# Editing a nanobody against ribosomal protein L7Ae

Target, L7Ae from Acidaminococcaceae: MSEKDVAGALGLAQKAGKISSGDLGVKDALSGGKAKLLVIAADASPNTVKELKFLAEKASVPVISCMKRTELGLCIGKAPRAAVAVMDNGFAGLIMKKWNM

Starting nanobody: EVQLVESGGGLVQAGGSLRLFCAASGFTVSSYPMAWLRQAPGKRREWVALIDSDGDIAYADSVKDRFTISRDNAKNTVSLQMNSLKPEDTAIYFCARYKGGDIDLWGQGTQVTVSS

A model of the two together, with the target as the first chain:
């Protein structure tokens, strides 16, 4: 697996309008059934990880832990992000392929 | 100097097929993520299919299993095979290049019209 390749695929998904980020955006995407994949930064706080994994489990959304918050934000052109939600099955599949390589 | 030119659009009955072509000049298509997007009347431009520089492919749910993106490096083209076309697929189709995490180059678009 390569964090650089995951970051690249996240950037493509962001440009396609298929990323939700920020605390409320990610939670809304998970509870509203729009999230297809959750990416949590490796340095996200324990409380954040616990809460988001719980929401993802309820929504049957796969979760990966990848990159630091600064890198995760940077790859989508944003300030540091504890998590991003991928809202498209095509991009979720692409990202998971890069993750499992 | 860099340019994308789409072709292959036209009028087709529902259930039919079309193949779109995107010819690139001034750069090598295999060096960049390339995408097809479309814009239906009164709608925002939406992503359809993507092939990245590694050759990995993603499709929008609305076209998955009906459309196939491919790349011909010898001809420096990207293609979109569209099967089982529906009236909802009616749109102007655009070829695009990603560079630096952004779309920096668009073609002029080619019209696809699917009649019932």
């Amino acid at each position: 697996m390569s964090e650089k390749d995951v970051a690249g695929a996240l950037g493509l998904a962001q440009k396609a309008g298929k990323i939700s980020s920020g605390d409320l955006g990610v939670k809304d995407a998970l509870s509203g059934g729009k999230a297809k994949l959750l990416v949590i930064a490796a340095d996200a706080s324990p409380n954040t990880v616990k809460e988001l994994k719980f929401l993802a489990e309820k929504a049957s959304v796969p979760v990966i832990s990848c990159m630091k918050r600064t890198e995760l934000g940077l790859c989508i052109g944003k300030a540091p992000r504890a998590a991003v939600a991928v809202m498209d099955n095509g991009f979720a599949g692409l990202i998971m392929k890069k993750w499992n390589m | 100097e860099v340019q994308l030119v789409e072709s292959g659009g036209g009028l087709v009955q529902a259930g039919g097929s079309l193949r779109l072509f995107c010819a690139a000049s001034g750069f090598t298509v295999s060096s960049y993520p390339m995408a097809w997007l479309r814009q239906a009347p009164g709608k925002r431009r939406e992503w359809v299919a993507l092939i990245d520089s590694d050759g990995d492919i993603a499709y929008a749910d609305s076209v998955k299993d009906r459309f196939t993106i491919s790349r011909d490096n010898a001809k420096n083209t990207v293609s979109l095979q569209m099967n089982s076309l529906k009236p909802e697929d009616t749109a102007i189709y655009f070829c695009a290049r990603y560079k630096g995490g952004d779309i920096d180059l668009w073609g002029q678009g080619t019209q696809v019209t699917v009649s019932s």

The site on the target combines a nonpolar helical surface (Gly11, Leu12, Ala16, Phe91, Leu94) with lysines (Lys15, Lys97, Lys98) and a polar stretch at Asp88 and Asn89. The starting binder covers the nonpolar part with Pro33, Trp47, Leu50 and Tyr98, while its CDR2 aspartates face target Lys97 and Lys98.

All structures and outcomes here are computed, and none has been measured. Numbering runs sequentially along each chain, not by an antibody scheme. Edits are always to the binder, and the template is the best design so far.

## 1. L50R/G101F

The short version for L50R/G101F: predicted binding is far worse. Binder Leu50 in CDR2 rests against target Leu12 and Phe91, while Gly101 in CDR3 grazes target Gly11 and Lys15. The variant has no reliable pose. Burying a charge on that greasy patch is a plausible cause, but the added phenyl ring could also contribute.

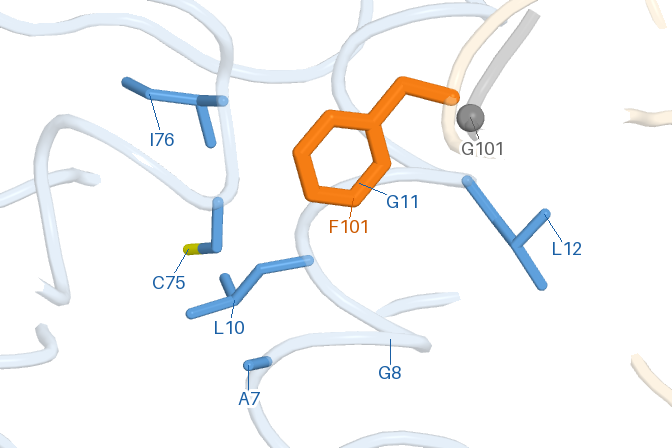
G101F overlaid on the template's pose near target Gly11, Leu12 and Cys75, with the old side chain gray, the new one orange and target residues blue. Dashes in these pictures mark polar contacts in a single prediction; the text follows the consensus of the predictions, so the two can differ.

## 2. D56N

Relative to the template, D56N is predicted to bind much worse. Binder Asp56 in CDR2 forms salt bridges with target Lys97 and Lys98. Asparagine keeps nearly the same shape without the charge, yet the binder can no longer be placed with confidence. That suggests the charge itself matters.

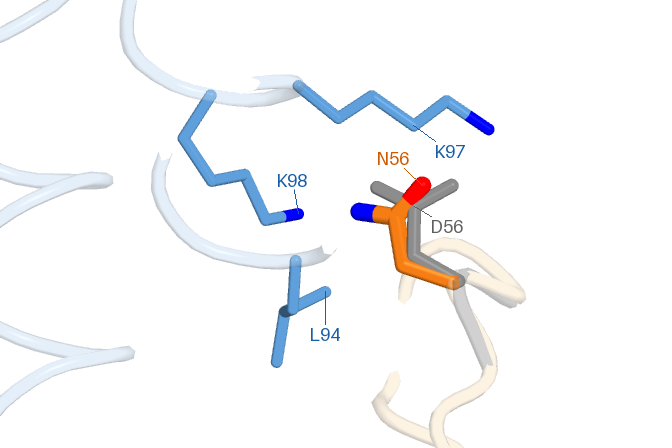
D56N overlaid on the template's pose, with target Leu94, Lys97 and Lys98.

## 3. L50P/D54T/I103V

L50P/D54T/I103V is strongly unfavorable for modelled binding. The edits replace binder Leu50 on the nonpolar patch, remove Asp54's charge beside target Lys98, and shorten Ile103 beside target Lys15. No dependable complex emerges. Proline may distort the strand leading into CDR2, though its effect is not isolated.

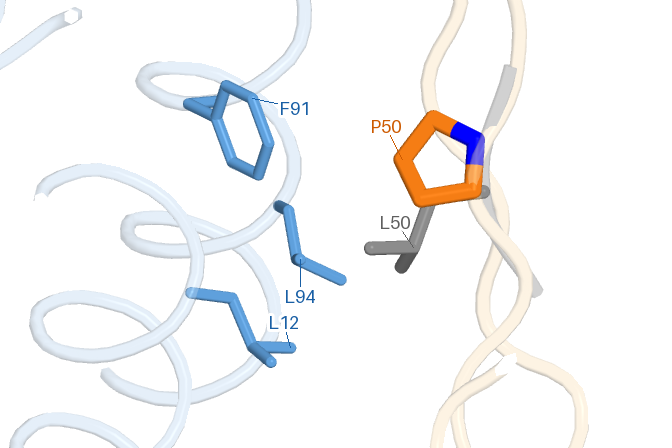
L50P overlaid on the template's pose, with target Leu12, Phe91 and Leu94.

## 4. S31D/P33A/K99V

Here's the takeaway for S31D/P33A/K99V: predicted binding deteriorates. In CDR1, Ala33 still meets target Leu12 as proline did, and binder positions 31 and 99 make no lasting contact before or after. The contacts don't explain the drop, although losing proline's rigidity is one possibility.

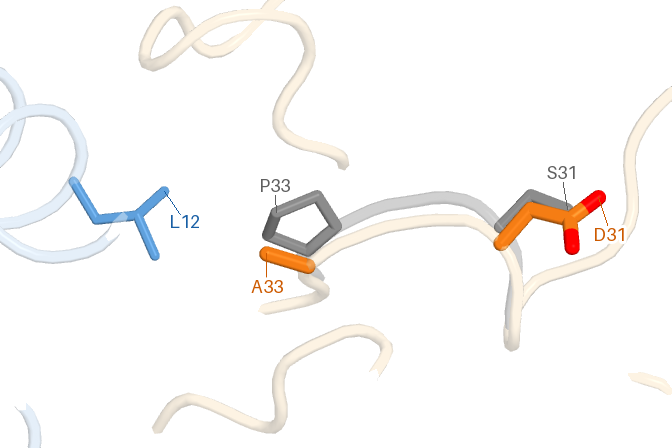
P33A and S31D, with target Leu12.

## 5. Y59F/G101S

The short version for Y59F/G101S: better predicted binding, and this becomes the template. Binder Ser101 settles against target Gly11, which glycine only brushed. Phe59, like the tyrosine, hardly reaches target Asp88 and Gly90. Binder Asp102 loses its contact and salt bridge with target Lys15, so that pairing looks dispensable. A small side chain may fill the space over target Gly11, but either edit could be responsible.

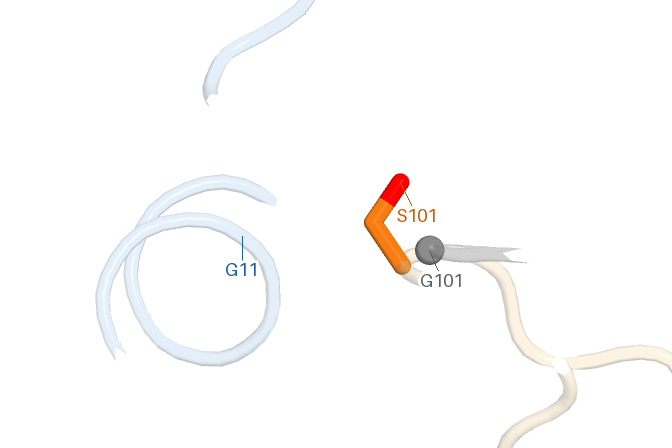
G101S, with target Gly11.

## 6. I103L

Relative to the template, I103L is expected to bind about the same, and it is not kept. Either side chain at this CDR3 position lies against target Lys15. The lysine's long hydrocarbon stem apparently accepts both isomers.

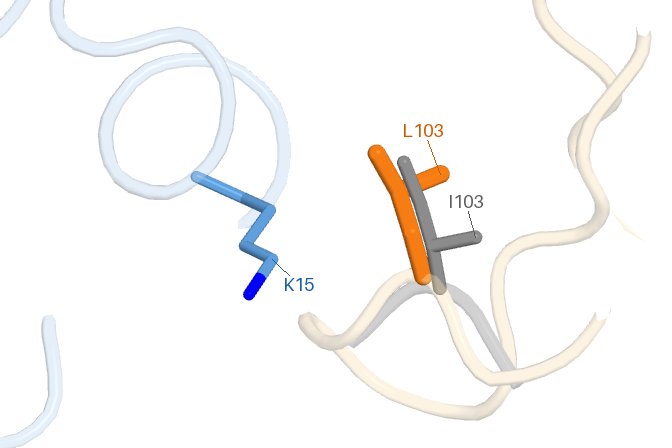
I103L, with target Lys15.

## 7. Y98F

Y98F is neutral for predicted binding, so the template keeps tyrosine. Binder Phe98 in CDR3 preserves the contacts with target Leu12 and Lys15, suggesting that the ring does most of the work in this background. Binder Trp47 gains a hydrogen bond to target Asp88 without evident benefit.

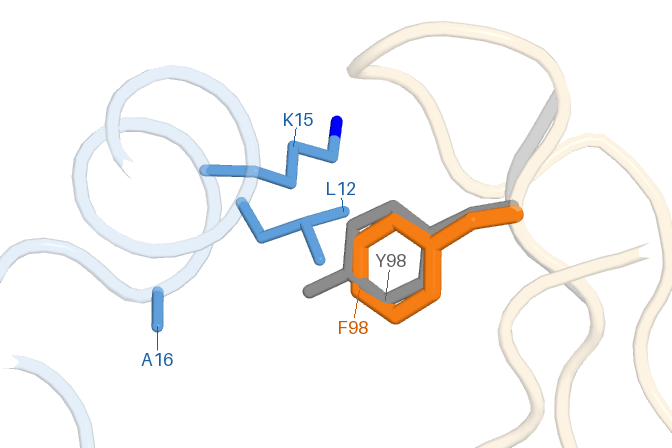
Y98F, with target Leu12, Lys15 and Ala16.

## 8. F59L

Here's the takeaway for F59L: computed binding improves, and the edit joins the template. Position 59 in CDR2 still only skims target Asp88 and Gly90, but its neighbors engage more. Binder Ala58 now reaches target Phe91 and Leu94, and binder Asp61 hydrogen-bonds to the backbone of target Asn89. Replacing the ring with a smaller aliphatic group may let this stretch seat more closely.

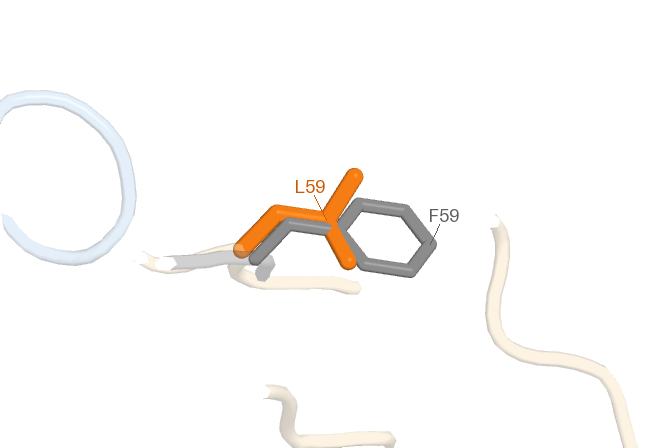
F59L, with no target residue near enough to draw.

## 9. Y98F

The short version for Y98F on the Leu59 template: worse predicted binding. The ring still meets target Leu12 and Lys15, but binder Asp61 loses its hydrogen bond to the target Asn89 backbone. The local contacts don't explain why the hydroxyl matters now, and a subtle shift of the whole binder is one guess. An edit that is neutral in one background can be costly in another.

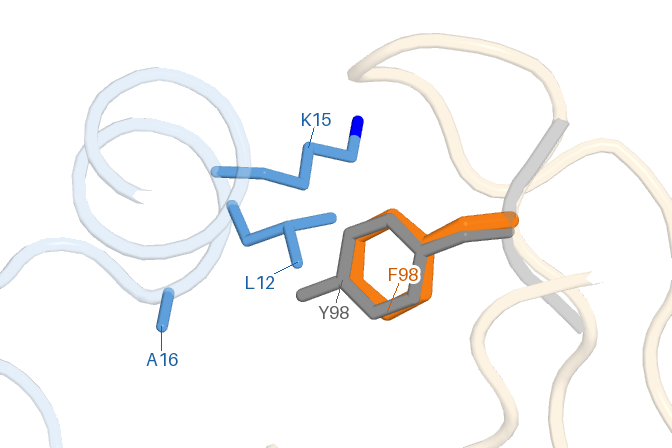
Y98F in the Leu59 background, with target Leu12, Lys15 and Ala16.

## 10. L50F

Relative to the template, L50F is predicted to bind far worse. Leucine fits against target Leu12 and Phe91, whereas phenylalanine leaves the pose uncertain. Both are hydrophobic, so the likely issue is shape, with too little room for a rigid ring.

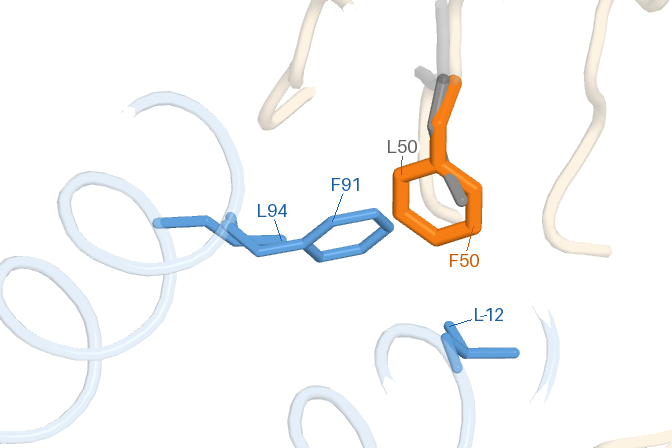
L50F, with target Leu12, Phe91 and Leu94.

## 11. Y98R

Y98R is highly unfavorable for computed binding. Binder Tyr98 lies against target Leu12 and Lys15, and with arginine there is no trustworthy pose. Removing the ring and bringing a positive charge beside a lysine probably both hurt.

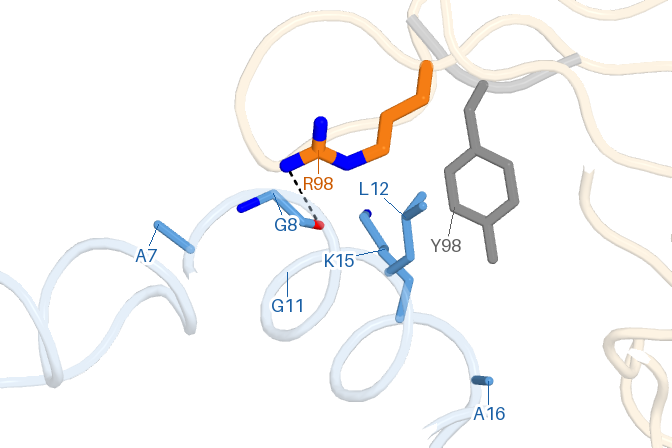
Y98R, with target Gly11, Leu12, Lys15 and their neighbors.

## 12. D54G/L59Y/Y98H

Here's the takeaway for D54G/L59Y/Y98H: predicted binding improves, and all three edits enter the template. Binder His98 holds the contacts with target Leu12 and Lys15 using a smaller polar ring. Gly54 gives up the salt bridge to target Lys98, and the restored Tyr59 stays at the fringe. Binder Leu50 and Ala58 lose touch with target Phe91, and Asp61 loses its bond to the target Asn89 backbone.

These losses don't explain a gain. Glycine may relax the CDR2 turn or ease crowding among its acids, or histidine may fit better, but no edit can be credited alone.

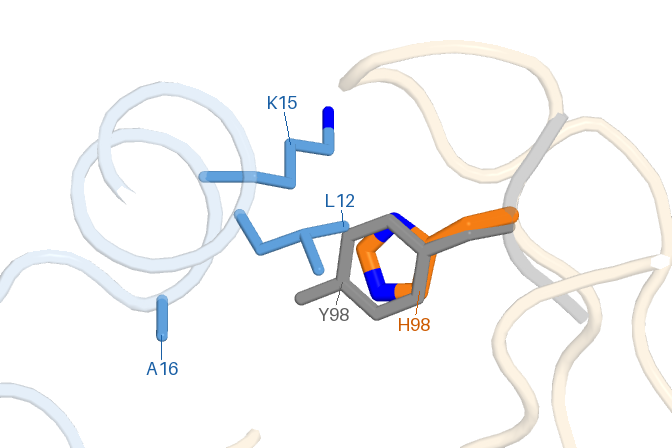
Y98H, with target Leu12, Lys15 and Ala16.

## 13. H98F

The short version for H98F: weaker modelled binding. Phenylalanine still touches target Leu12 and Lys15, while binder Asp56 slips off target Leu94. Binder Trp47 gains a hydrogen bond to target Asp88, and binder Asp61 moves away from that like charge, but neither change rescues the design. With design 9, this suggests a preference for a ring bearing a polar group, although design 7 shows that it depends on context.

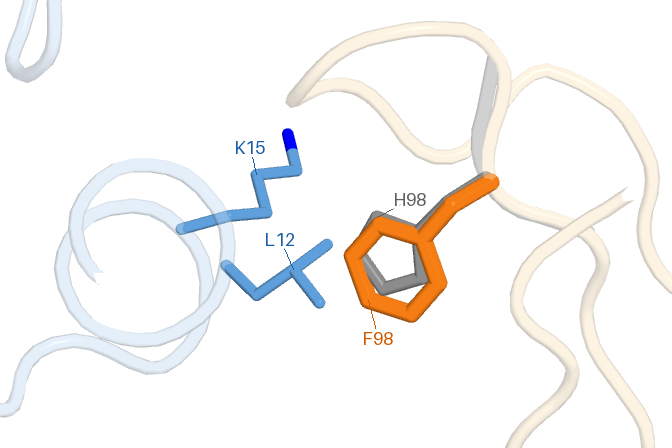
H98F, with target Leu12 and Lys15.

## 14. H98F/S101G

Relative to the template, H98F/S101G is expected to bind much worse. Binder Phe98 keeps target Leu12 but loses Lys15, and Gly101 only grazes target Gly11 and Lys15. Among other shifts, binder Asp102 returns to target Lys15, and Trp47 trades target Lys18 for Gly90. The drop is larger than with H98F alone, which supports a real contribution from serine's contact with target Gly11.

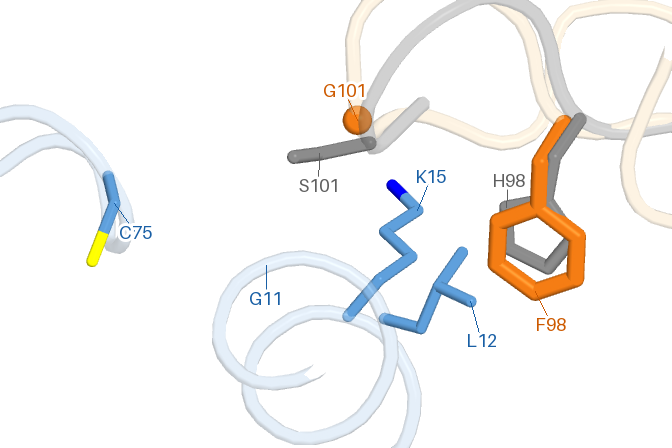
H98F and S101G, with target Gly11, Leu12, Lys15 and Cys75.

## 15. G54D/H98F/S101L

G54D/H98F/S101L is very unfavorable for predicted binding. Binder Asp54 regains its salt bridge with target Lys98 but sits near the like charge of target Asp5. Leu101 reaches target Cys75 as well as Gly11, and Phe98 keeps the ring's usual partners. The loss exceeds that of H98F alone, so repulsion at 54, bulk at 101 or both probably add to it.

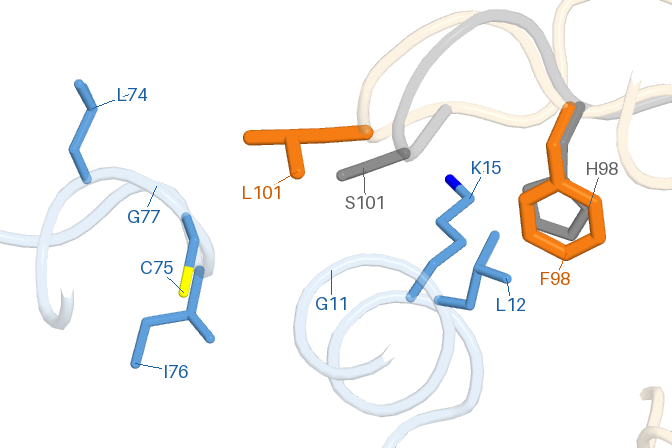
S101L and H98F, with target Gly11, Leu12, Lys15, Cys75 and their neighbors.

## 16. D56Y

Here's the takeaway for D56Y: computed binding deteriorates sharply. In the template, binder Asp56 touches target Leu94 and pairs with Lys97 and Lys98. Tyrosine yields no credible pose. A large neutral ring apparently cannot stand in for the carboxylate, in line with D56N.

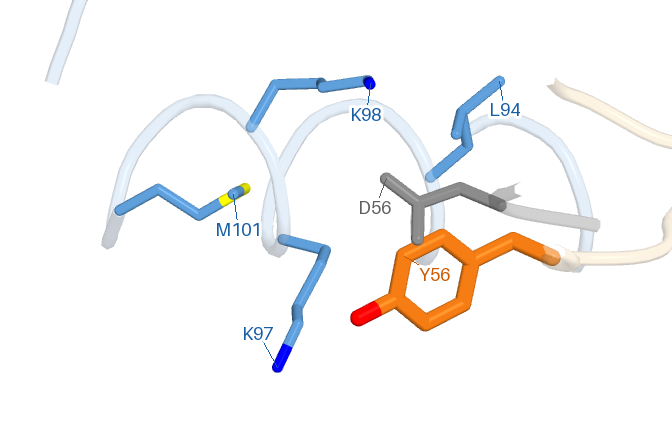
D56Y, with target Leu94, Lys97, Lys98 and Met101.

## 17. D56L/I57L/I103L

The short version for D56L/I57L/I103L: far worse predicted binding, with no settled pose. Binder Ile57 only brushes target Leu94, and I103L beside target Lys15 is neutral in design 6. Losing Asp56's salt bridges is therefore the leading suspect, though this design does not isolate it.

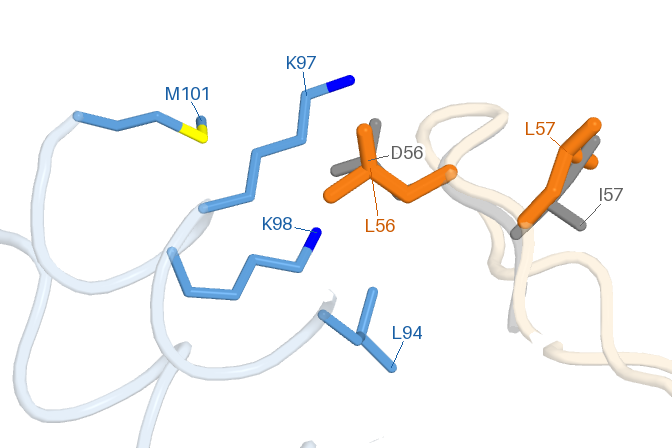
D56L and I57L overlaid on the template's pose, with target Leu94, Lys97, Lys98 and Met101.

## 18. I57L/S101T

Relative to the template, I57L/S101T is predicted to bind worse. Binder Leu57 remains at the edge of target Leu94, and Thr101 sits on target Gly11 as serine did, so the contacts offer no explanation. Threonine's extra methyl could crowd the helix, or leucine could suit the CDR2 backbone less well.

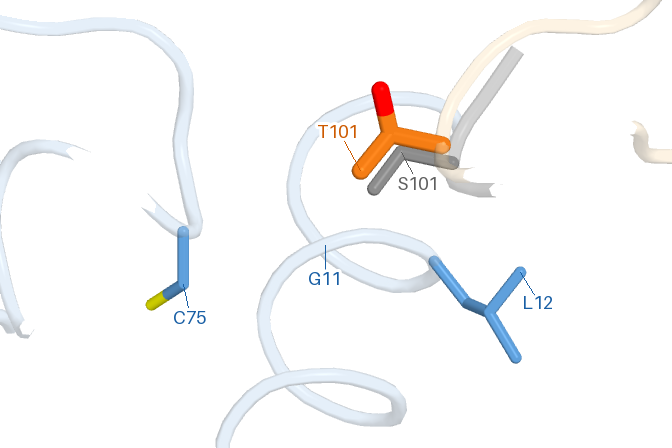
S101T, with target Gly11, Leu12 and Cys75.

## 19. Y59I

Y59I is favorable for modelled binding and is kept. Ile59 itself scarcely meets target Asp88 and Gly90. However, binder Ala58 regains target Phe91, and binder Asp61 closes on target Asp88 with a backbone hydrogen bond, while Asp56 lets go of target Leu94. As in design 8, swapping a ring for a branched aliphatic side chain seems to help by repositioning the neighbors.

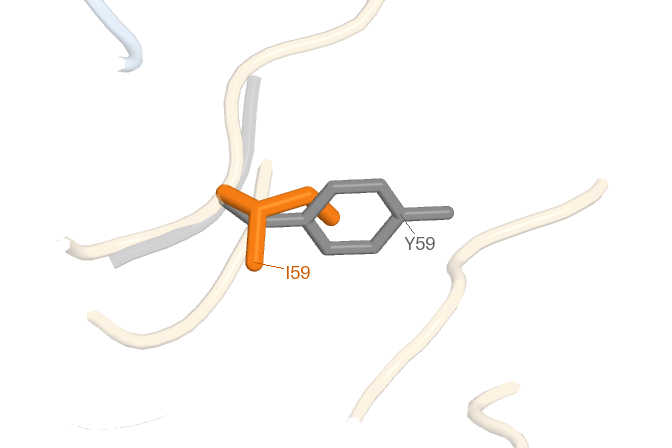
Y59I, with no target residue near enough to draw.

## The best design and what this target wants

Design 19 is the best overall, with far better predicted binding than the start and a confidently modelled interface. Its net edits are D54G/Y59I/Y98H/G101S.

Final sequence: EVQLVESGGGLVQAGGSLRLFCAASGFTVSSYPMAWLRQAPGKRREWVALIDSGGDIAIADSVKDRFTISRDNAKNTVSLQMNSLKPEDTAIYFCARHKGSDIDLWGQGTQVTVSS

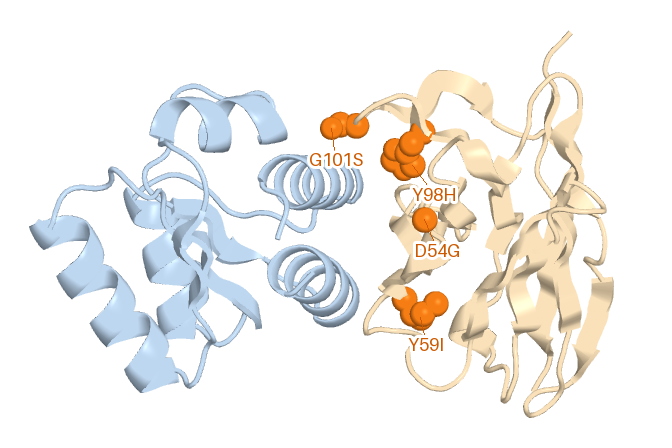
The final complex, with the target pale blue, the binder pale orange and the side chains that differ from the start as orange spheres.

The predictions favor aspartate at binder position 56, facing target Lys97 and Lys98, and leucine at 50, against target Leu12. Every design that replaces either loses its reliable pose. Binder Trp47, Asp52, Ala58 and Asp61 also carry the interface, though no edit tests them, and Pro33 adds contact with target Leu12.

In CDR3, the predictions favor histidine or tyrosine at 98 against target Leu12 and Lys15, and a small serine at 101 over target Gly11. Position 103 accepts isoleucine or leucine. In CDR2, they favor a branched aliphatic residue at 59, even though it hardly touches the target, and they do not require a salt bridge from 54.

They argue against neutralizing Asp56, putting a ring at 50 or placing arginine at 98. Charge or proline at 50 and anything larger than serine at 101 also look risky, although those edits appear only in combination with others.